# An antibody Fv against a T9SS type A sorting domain-containing protein

The target, from *Hymenobacter cellulosilyticus*, possibly one domain of the full protein: MGRFTLHLADAAPRTGLRLSLLDATGRTVYAQALAPTSTQVPVVVGPQPAGLYLLRLEGPNGFLATQRLVLQ

The starting Fv: VH: EVQLVESGGGLVQPGGSLRLSCVASGFTFSSYAMNWVRQAPGKGLEWLSYIRSDGSTIYYADSVKGRFTISRDNAKNSMYLQMNSLRAEDTAVYYCVRGPADGGTVEIGDGSLSWGQGTLVTVSS VL: DIVMTQSPLSLPVTPGEPASISCRSSQSLQMFGENLLDWYLQKPGQSPQLLIYLASRRASGVPDRFSGSGSGTDFTLKISRVEAEDVGVYYCMQDIKHITFGQGTRLEIK

Backbone model:
């Protein structure tokens, strides 16, 4: 299904955020600019092969957060 | 704040059994795979077992395969390790360790493993 | 399994001097366009705590005297000036497959 809710840390920036999903080869298979008003951000990445992925959240001033994600 | 609390350790004779528990809080437990890791006194860290968030995929280290069984109960935010046929070399501090997310609510940070404080298992005559 | 090999295993250091720890993996740790190598510090009586992730990024609250480098199969952790609070066992770790750790490097003040 490729659906999940992203929970942002309270300290995360609220502007200039870009979420991406990378496959094992480093190919970006999904990307979205975020301007969240809440710490809970629904995300729909669409159909992707089952496997391990990296969520990457980038922001201003070198902000980087990541999370490994298994899609089914 | 993510917290993992192990319990169930103790002194047991060789050939005996113990069941360890890990209670999770501060995150959506049902969204995450989980691991058991142990450390014998004065030794390094050894991964033991992995369980997927829904319990559908389980792996074991060769050193414990056939003797240890990992399980989880997402309604109780808990993971378990049933340890049978215990041996002296199983003496260690046992840690529960959070693994990758696979749906539901996903926390995003530095991607680090979250560790419990450990529970001591001593296998001795 | 991915075997992680650290050197040295024992590292006595004079306070104020630099320290360097090597970690080699039996397979490349490159995935997602990153190097998936983490460094942990286990202080006496404590659980392991993250020090460096993605080979080179410091975890929150980690002093800038700690730095990580390397790629593929060859990685290094450096401490520019060792302090008394840095005592403990340092582990490199990968979790591309099931988690595996290096043997640990015990850093001690001499």
């Amino acid at each position: 299904m490729g659906r999940f809710t992203l929970h942002l840390a309270d300290a995360a920036p609220r502007t200039g955020l870009r979420l991406s999903l990378l496959d094992a080869t480093g190919r970006t298979v999904y990307a979205q600019a975020l301007a969240p008003t809440s710490t809970q951000v629904p995300v729909v990445v669409g159909p992707q092969p089952a496997g391990l992925y990296l969520l990457r959240l980038e922001g201003p001033n070198g902000f980087l957060a990541t999370q490994r994600l298994v899609l089914q | 704040e993510v917290q993992l609390v192990e319990s169930g350790g103790g002194l047991v004779q060789p050939g005996g059994s113990l069941r360890l528990s890990c209670v999770a809080s501060g995150f959506t437990f049902s969204s995450y795979a989980m691991n058991w890791v142990r450390q014998a006194p004065g030794k390094g860290l050894e991964w033991l077992s992995y369980i997927r968030s829904d319990g559908s995929t389980i792996y074991y280290a060769d050193s414990v395969k056939g003797r240890f069984t990992i399980s989880r109960d997402n309604a109780k935010n808990s993971m378990y390790l049933q340890m049978n046929s215990l041996r002296a070399e199983d003496t260690a501090v046992y840690y529960c360790v959070r693994g990758p997310a696979d749906g539901g609510t996903v926390e995003i940070g530095d991607g680090s493993l979250s560790w419990g404080q450990g529970t001591l298992v001593t296998v001795s005559s | 399994d991915i075997v992680m090999t650290q050197s040295p295993l024992s590292l006595p250091v004079t306070p104020g001097e630099p320290a360097s720890i090597s970690c080699r993996s039996s397979q490349s740790l490159q995935m997602f366009g990153e190097n998936l190598l983490d460094w942990y510090l286990q202080k006496p009586g404590q659980s392991p705590q993250l020090l460096i992730y993605l080979a080179s990024r410091r975890a929150s609250g980690v002093p800038d005297r700690f730095s990580g480098s390397g790629s593929g199969t060859d990685f290094t952790l450096k401490i520019s000036r060792v302090e008394a609070e840095d005592v403990g066992v340092y582990y490199c770790m990968q979790d591309i497959k099931h988690i595996t750790f290096g043997q640990g490097t015990r850093l001690e003040i001499k």

The site is mostly β-strand. Heavy-chain CDR-H3 makes backbone hydrogen bonds to target T5, H7, R68 and V70, while light-chain CDR-L1 lies against the target loop around A24. Residues are numbered sequentially along each chain, not by an antibody scheme.

All structures and binding effects here are computed, not measured. Each mutant is made from, and compared with, the best design so far, called the template.

## 1. Heavy-chain I108K/D110T

Heavy-chain I108 packs against target L6, L8, L55, L57, A65 and T66, while D110 has no steady contact. With I108K/D110T, the predicted verdict is impaired binding, and no reliable pose emerges. Burying lysine's charge among leucines is probably costly, though D110T may share the blame.

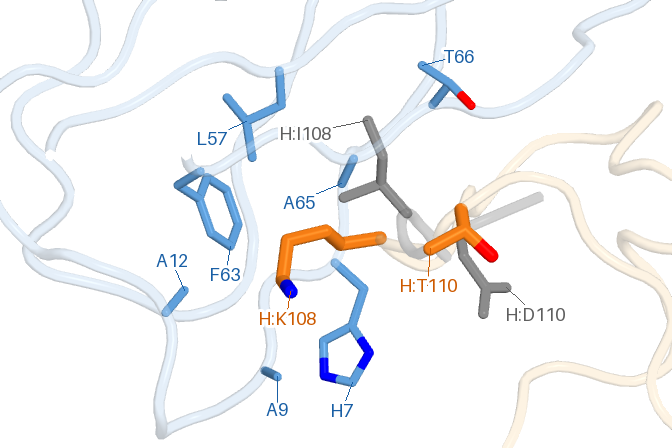
Heavy-chain I108K/D110T near target H7, L57, A65 and T66, with old side chains gray, new ones orange and target residues blue. Here and below, any dashes link polar atoms that lie close in one sampled model; some don't hold up in repeat predictions, and the text doesn't count them.

## 2. Heavy-chain I108L

I108L moves the branch point of the side chain in that same hydrophobic patch. The mutant is predicted to preserve affinity. Leucine touches target L6, L57 and T66 and keeps the backbone hydrogen bond to H7, so a similar aliphatic group appears sufficient.

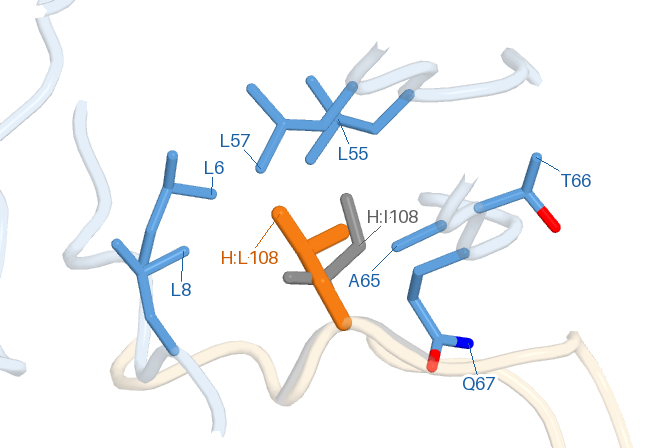
Heavy-chain I108L among target L6, L8, L55 and L57.

## 3. Heavy-chain G103E/G109H

Heavy-chain G103 grazes target F4, L69 and V70, and G109 grazes A65 and T66. Carrying G103E/G109H, the Fv is expected to track the template closely. E103 finds no steady partner, H109 makes a backbone hydrogen bond with target T66, and heavy-chain P100 loses its packing on target R68. Gains and losses may cancel.

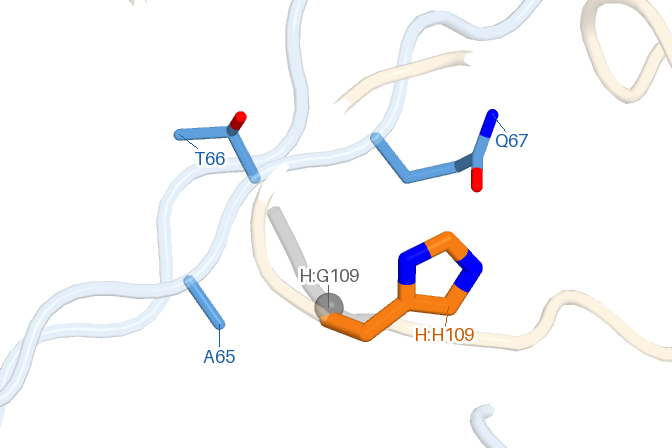
Heavy-chain G109H beside target A65, T66 and Q67.

## 4. Heavy-chain D54T

D54T alters a CDR-H2 residue with no steady target contact. The computed verdict is essentially no change in binding. Threonine finds no partner either, suggesting that this position lies outside the working interface.

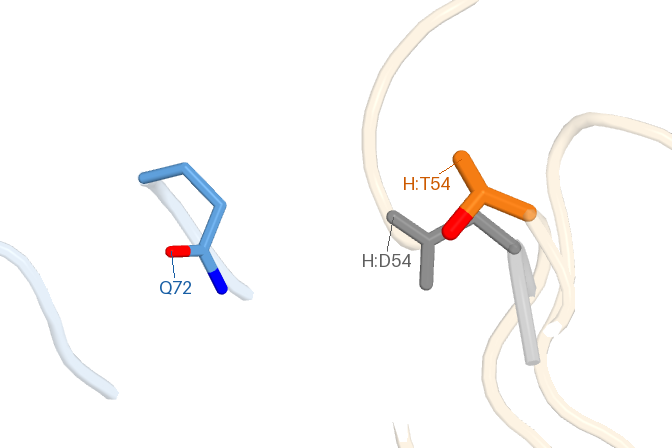
Heavy-chain D54T, shown with target Q72.

## 5. Heavy-chain D102N/I108L

Heavy-chain D102 brushes target L69 and V70, and I108 occupies the leucine patch. D102N/I108L is modelled as affinity-preserving. N102 brushes the same pair, while L108 contacts target L6, L57, T66 and Q67. Since I108L alone is neutral, the charge at 102 seems dispensable.

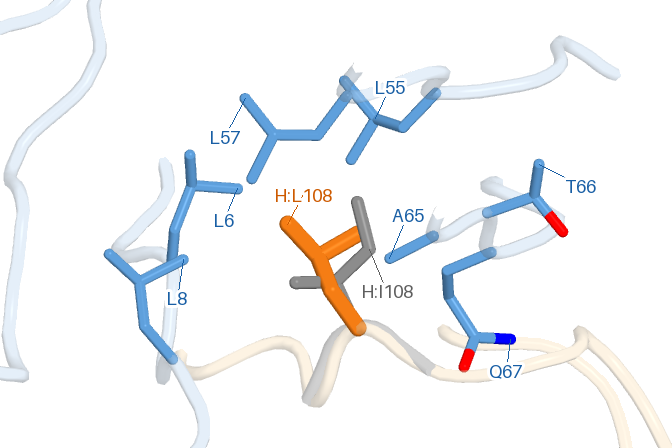
Heavy-chain I108L with target L6, L57, T66 and Q67.

## 6. Light-chain M31A

Light-chain M31 rests on target A24. With M31A, predicted binding stays level with the template's. Alanine hardly reaches A24, implying that methionine's contact contributes little.

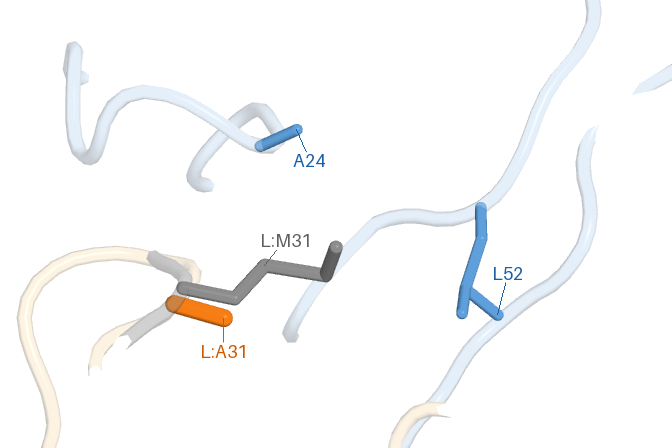
Light-chain M31A near target A24 and L52.

## 7. Light-chain M31K

M31K places a charged residue at the same contact with target A24. Again the computed verdict is no real change. Lysine packs on A24, presumably through its methylenes. Tolerance of both alanine and lysine suggests a permissive edge position.

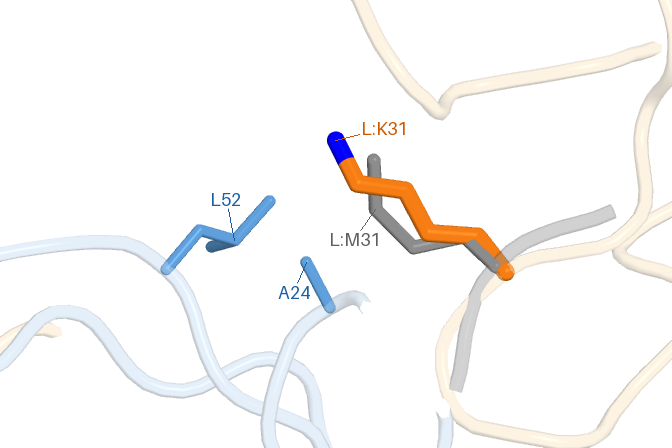
Light-chain M31K near target A24 and L52.

## 8. Heavy-chain G109S

G109S adds a small polar side chain where glycine skims target A65 and T66. Affinity is predicted to be preserved. Like histidine before it, serine makes a backbone hydrogen bond with T66, an interaction that needs no particular side chain and brings no evident gain.

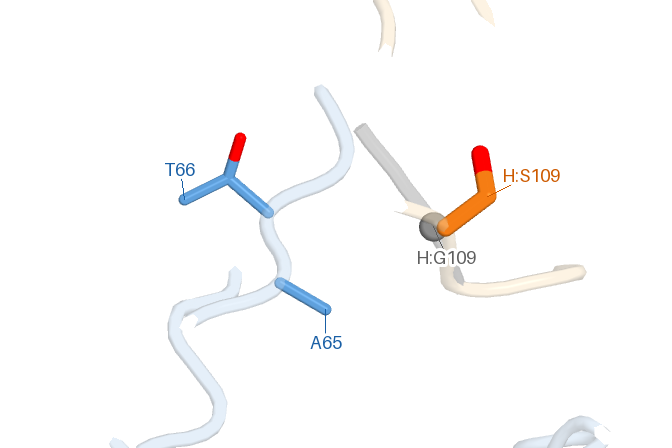
Heavy-chain G109S beside target A65 and T66.

## 9. Heavy-chain G103V and light-chain F32V

Heavy-chain G103 lightly touches target F4, L69 and V70. Light-chain F32 packs on target L22, D23, A24, L52, Y53 and L54, and its backbone bonds to A24. With G103V/F32V, the Fv is expected to fall far below the template, and it has no dependable pose. Valine probably cannot cover the ring's broad footprint. However, its β-branch could also strain CDR-H3 at 103, and the two effects are not separated.

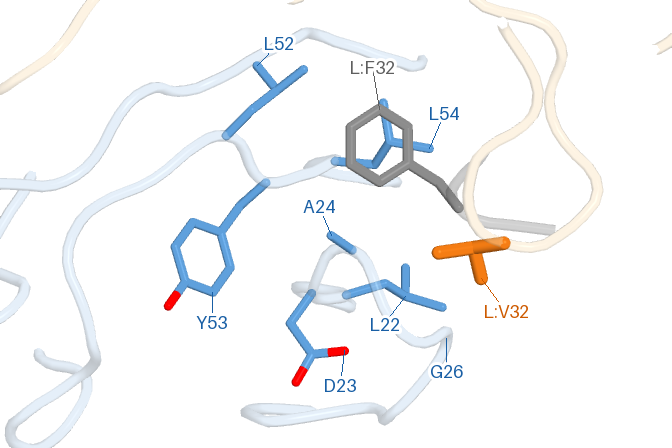
Light-chain F32V with target L22, A24, L52, Y53 and L54.

## 10. Heavy-chain R52H/T105V

Heavy-chain R52 hydrogen-bonds to target Q72, and T105 grazes target T5, H7 and Q40. For R52H/T105V, the predicted verdict is improved binding, and this mutant becomes the template. H52 keeps the bond, and V105 remains marginal. Elsewhere, heavy-chain P100 gains packing on target V70, and heavy-chain E107 gains a backbone hydrogen bond to target Q67. Valine's preference for extended backbone may help seat the loop, but neither mutation can be credited alone.

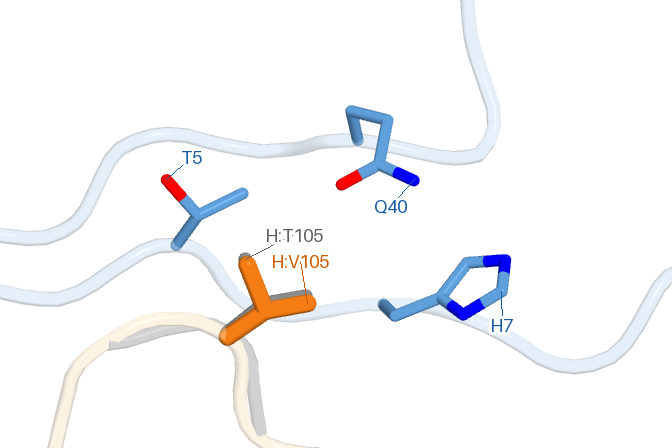
Heavy-chain T105V near target T5, H7 and Q40.

## 11. Light-chain L36Y

Light-chain L36 only just reaches target R68. L36Y is modelled as strongly affinity-lowering. Tyrosine packs on target L54 and R68, so added contact need not be favorable. Its bulk may crowd R68, which also engages heavy-chain P100 and light-chain D95.

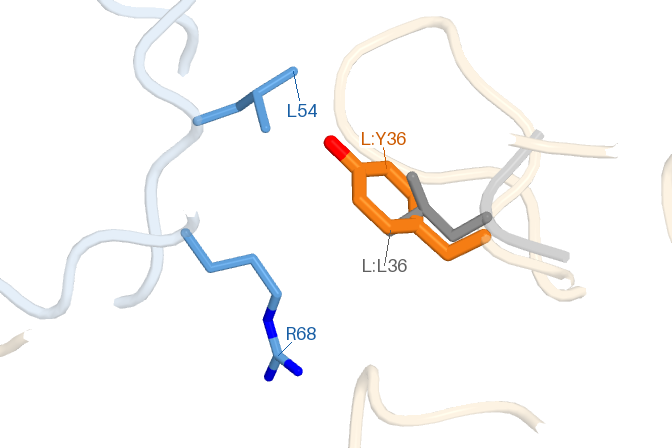
Light-chain L36Y against target L54 and R68.

## 12. Heavy-chain E107D

Heavy-chain E107 packs on and hydrogen-bonds to target H7, and makes a backbone hydrogen bond to Q67. With E107D, the Fv is predicted to outbind the template, which it replaces. Aspartate keeps both bonds but gives up the packing. A shorter side chain may lose less freedom on binding, although the contacts alone do not explain the gain.

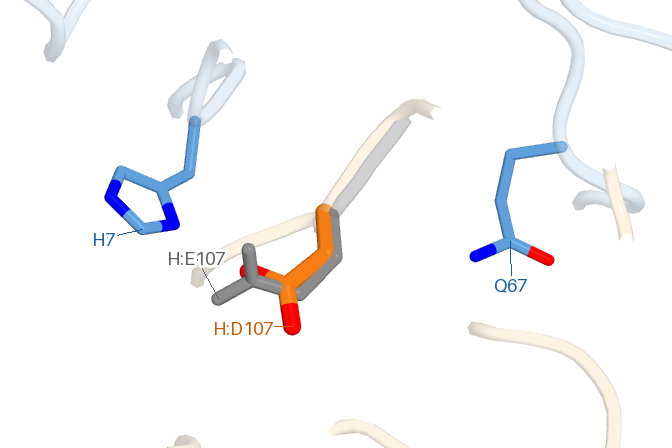
Heavy-chain E107D with target H7 and Q67.

## 13. Heavy-chain D110L

Heavy-chain D110 now grazes target T66. The computed verdict on D110L is impaired binding. Leucine makes no steady contact, and so small a change hardly accounts for the loss. Aspartate may support the loop's shape or suit an exposed position, which would also fit the first mutant.

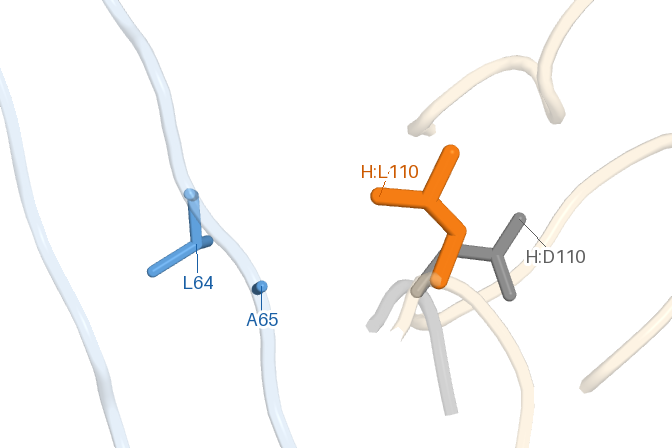
Heavy-chain D110L near target L64 and A65.

## 14. Heavy-chain G104S

Heavy-chain G104 pairs with the backbone of target T5. G104S is predicted to lower affinity. The hydrogen bond survives, and light-chain R57 no longer sits close to the like-charged target R56, so the contacts offer no explanation. The loop may need a backbone geometry that glycine adopts more easily.

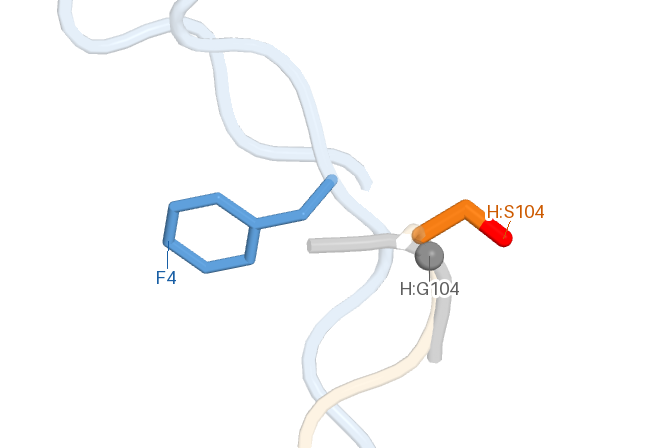
Heavy-chain G104S beside target F4.

## 15. Heavy-chain I108L

I108L returns on the current template, where isoleucine still fills the leucine patch. Expected binding stays close to the template's. L108 contacts target L6, L8, L55, L57, T66 and Q67. Heavy-chain V106 gains target L69 and light-chain M31 gains target L52, while heavy-chain D102 loses target V70. The isomers again look interchangeable, and isoleucine stays.

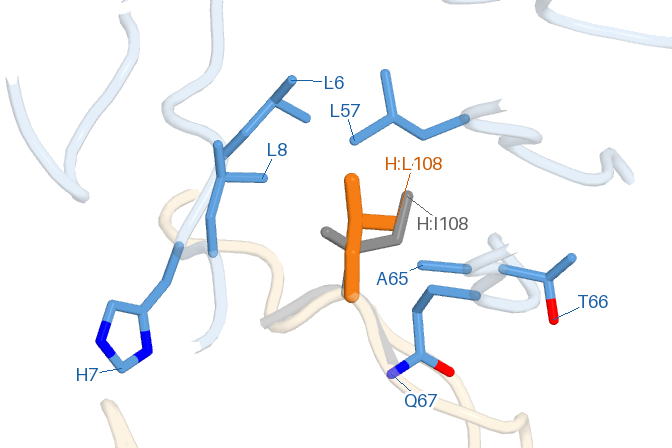
Heavy-chain I108L with target L6, L8, L57 and T66.

## 16. Heavy-chain I108S and light-chain D95W

Heavy-chain I108 sits among the target's leucines, and light-chain D95 forms a salt bridge with target R68. For I108S/D95W, the predicted verdict is weaker binding. S108 keeps its backbone bond to target H7 and bonds to the backbone of A9, but packs only on L8. W95 retains packing and a backbone hydrogen bond with R68, without the salt bridge. Heavy-chain G111 gains a backbone bond to target T66, while heavy-chain P100 loses target V70. Lost hydrophobic burial, lost charge pairing or both could be responsible.

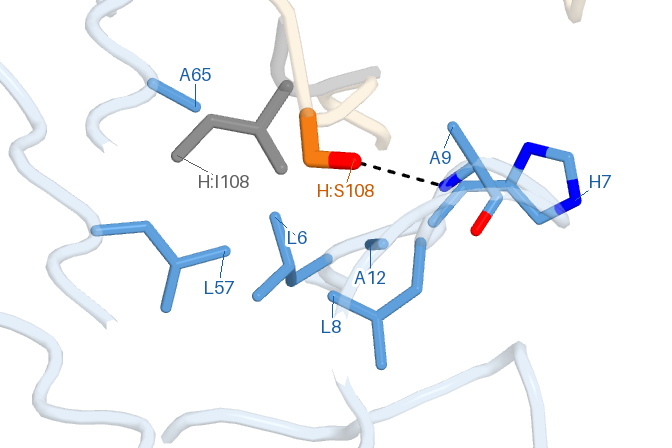
Heavy-chain I108S with target L6, H7, L8 and A9.

## 17. Light-chain L36D

L36D puts a carboxylate where leucine skims target R68. The mutant is modelled as affinity-enhancing and becomes the template. D36 forms a salt bridge with R68, which apparently outweighs the loss of heavy-chain D107's backbone bond to target Q67 and light-chain F32's packing on target L22. Set beside L36Y, this suggests that the position rewards complementary charge over bulk.

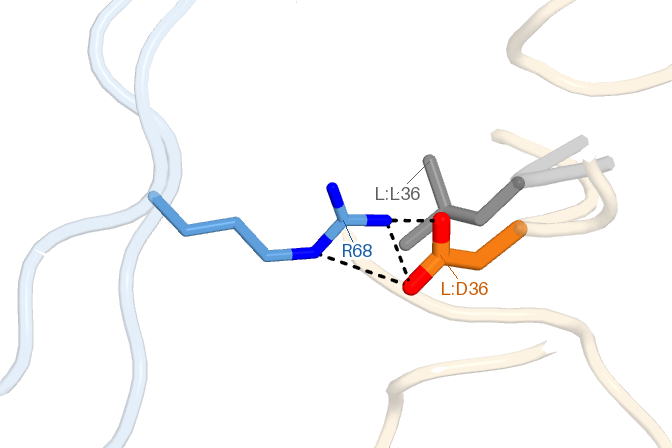
Light-chain L36D beside target R68.

## The resulting design

The best design carries heavy-chain R52H/T105V/E107D and light-chain L36D. It is predicted to bind far better than the starting Fv, with moderate confidence in the modelled interface.

Its sequence: VH: EVQLVESGGGLVQPGGSLRLSCVASGFTFSSYAMNWVRQAPGKGLEWLSYIHSDGSTIYYADSVKGRFTISRDNAKNSMYLQMNSLRAEDTAVYYCVRGPADGGVVDIGDGSLSWGQGTLVTVSS VL: DIVMTQSPLSLPVTPGEPASISCRSSQSLQMFGENDLDWYLQKPGQSPQLLIYLASRRASGVPDRFSGSGSGTDFTLKISRVEAEDVGVYYCMQDIKHITFGQGTRLEIK

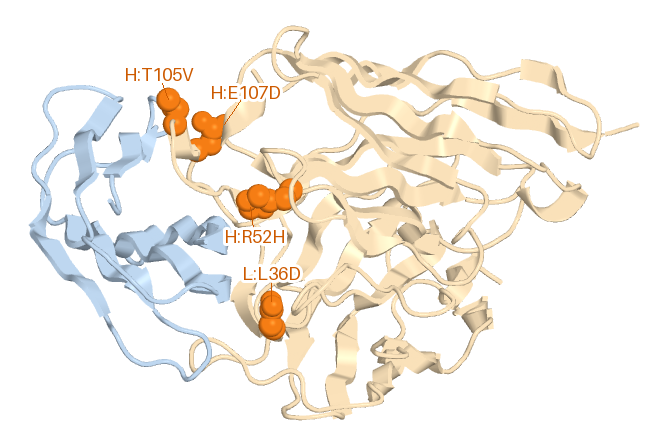
The final complex, with the target pale blue, the binder pale orange and side chains that differ from the start as orange spheres.

## What the target wants

The predictions favor a CDR-H3 that pairs with the target's backbone: heavy-chain A101 with R68 and V70, G104 with T5, V106 with T5 and H7, I108 with H7, and G109 with T66. They favor isoleucine or leucine at heavy-chain 108 for the leucine patch, and probably an aromatic ring at light-chain 32 for target A24 and L52 to L54.

Acidic residues suit the target's arginines, with light-chain D36 and D95 at R68 and light-chain E34 at R56. Aspartate is preferred to glutamate at heavy-chain 107, beside target H7, and heavy-chain H52 and V105 are favored as a pair.

Heavy-chain 54, 102 and 109 and light-chain 31 tolerate the substitutions tried. The predictions argue against tyrosine at light-chain 36 and against replacing heavy-chain G104 or D110. On the less certain evidence of double mutants, they also discourage a charged or small polar residue at heavy-chain 108 and a smaller side chain at light-chain 32.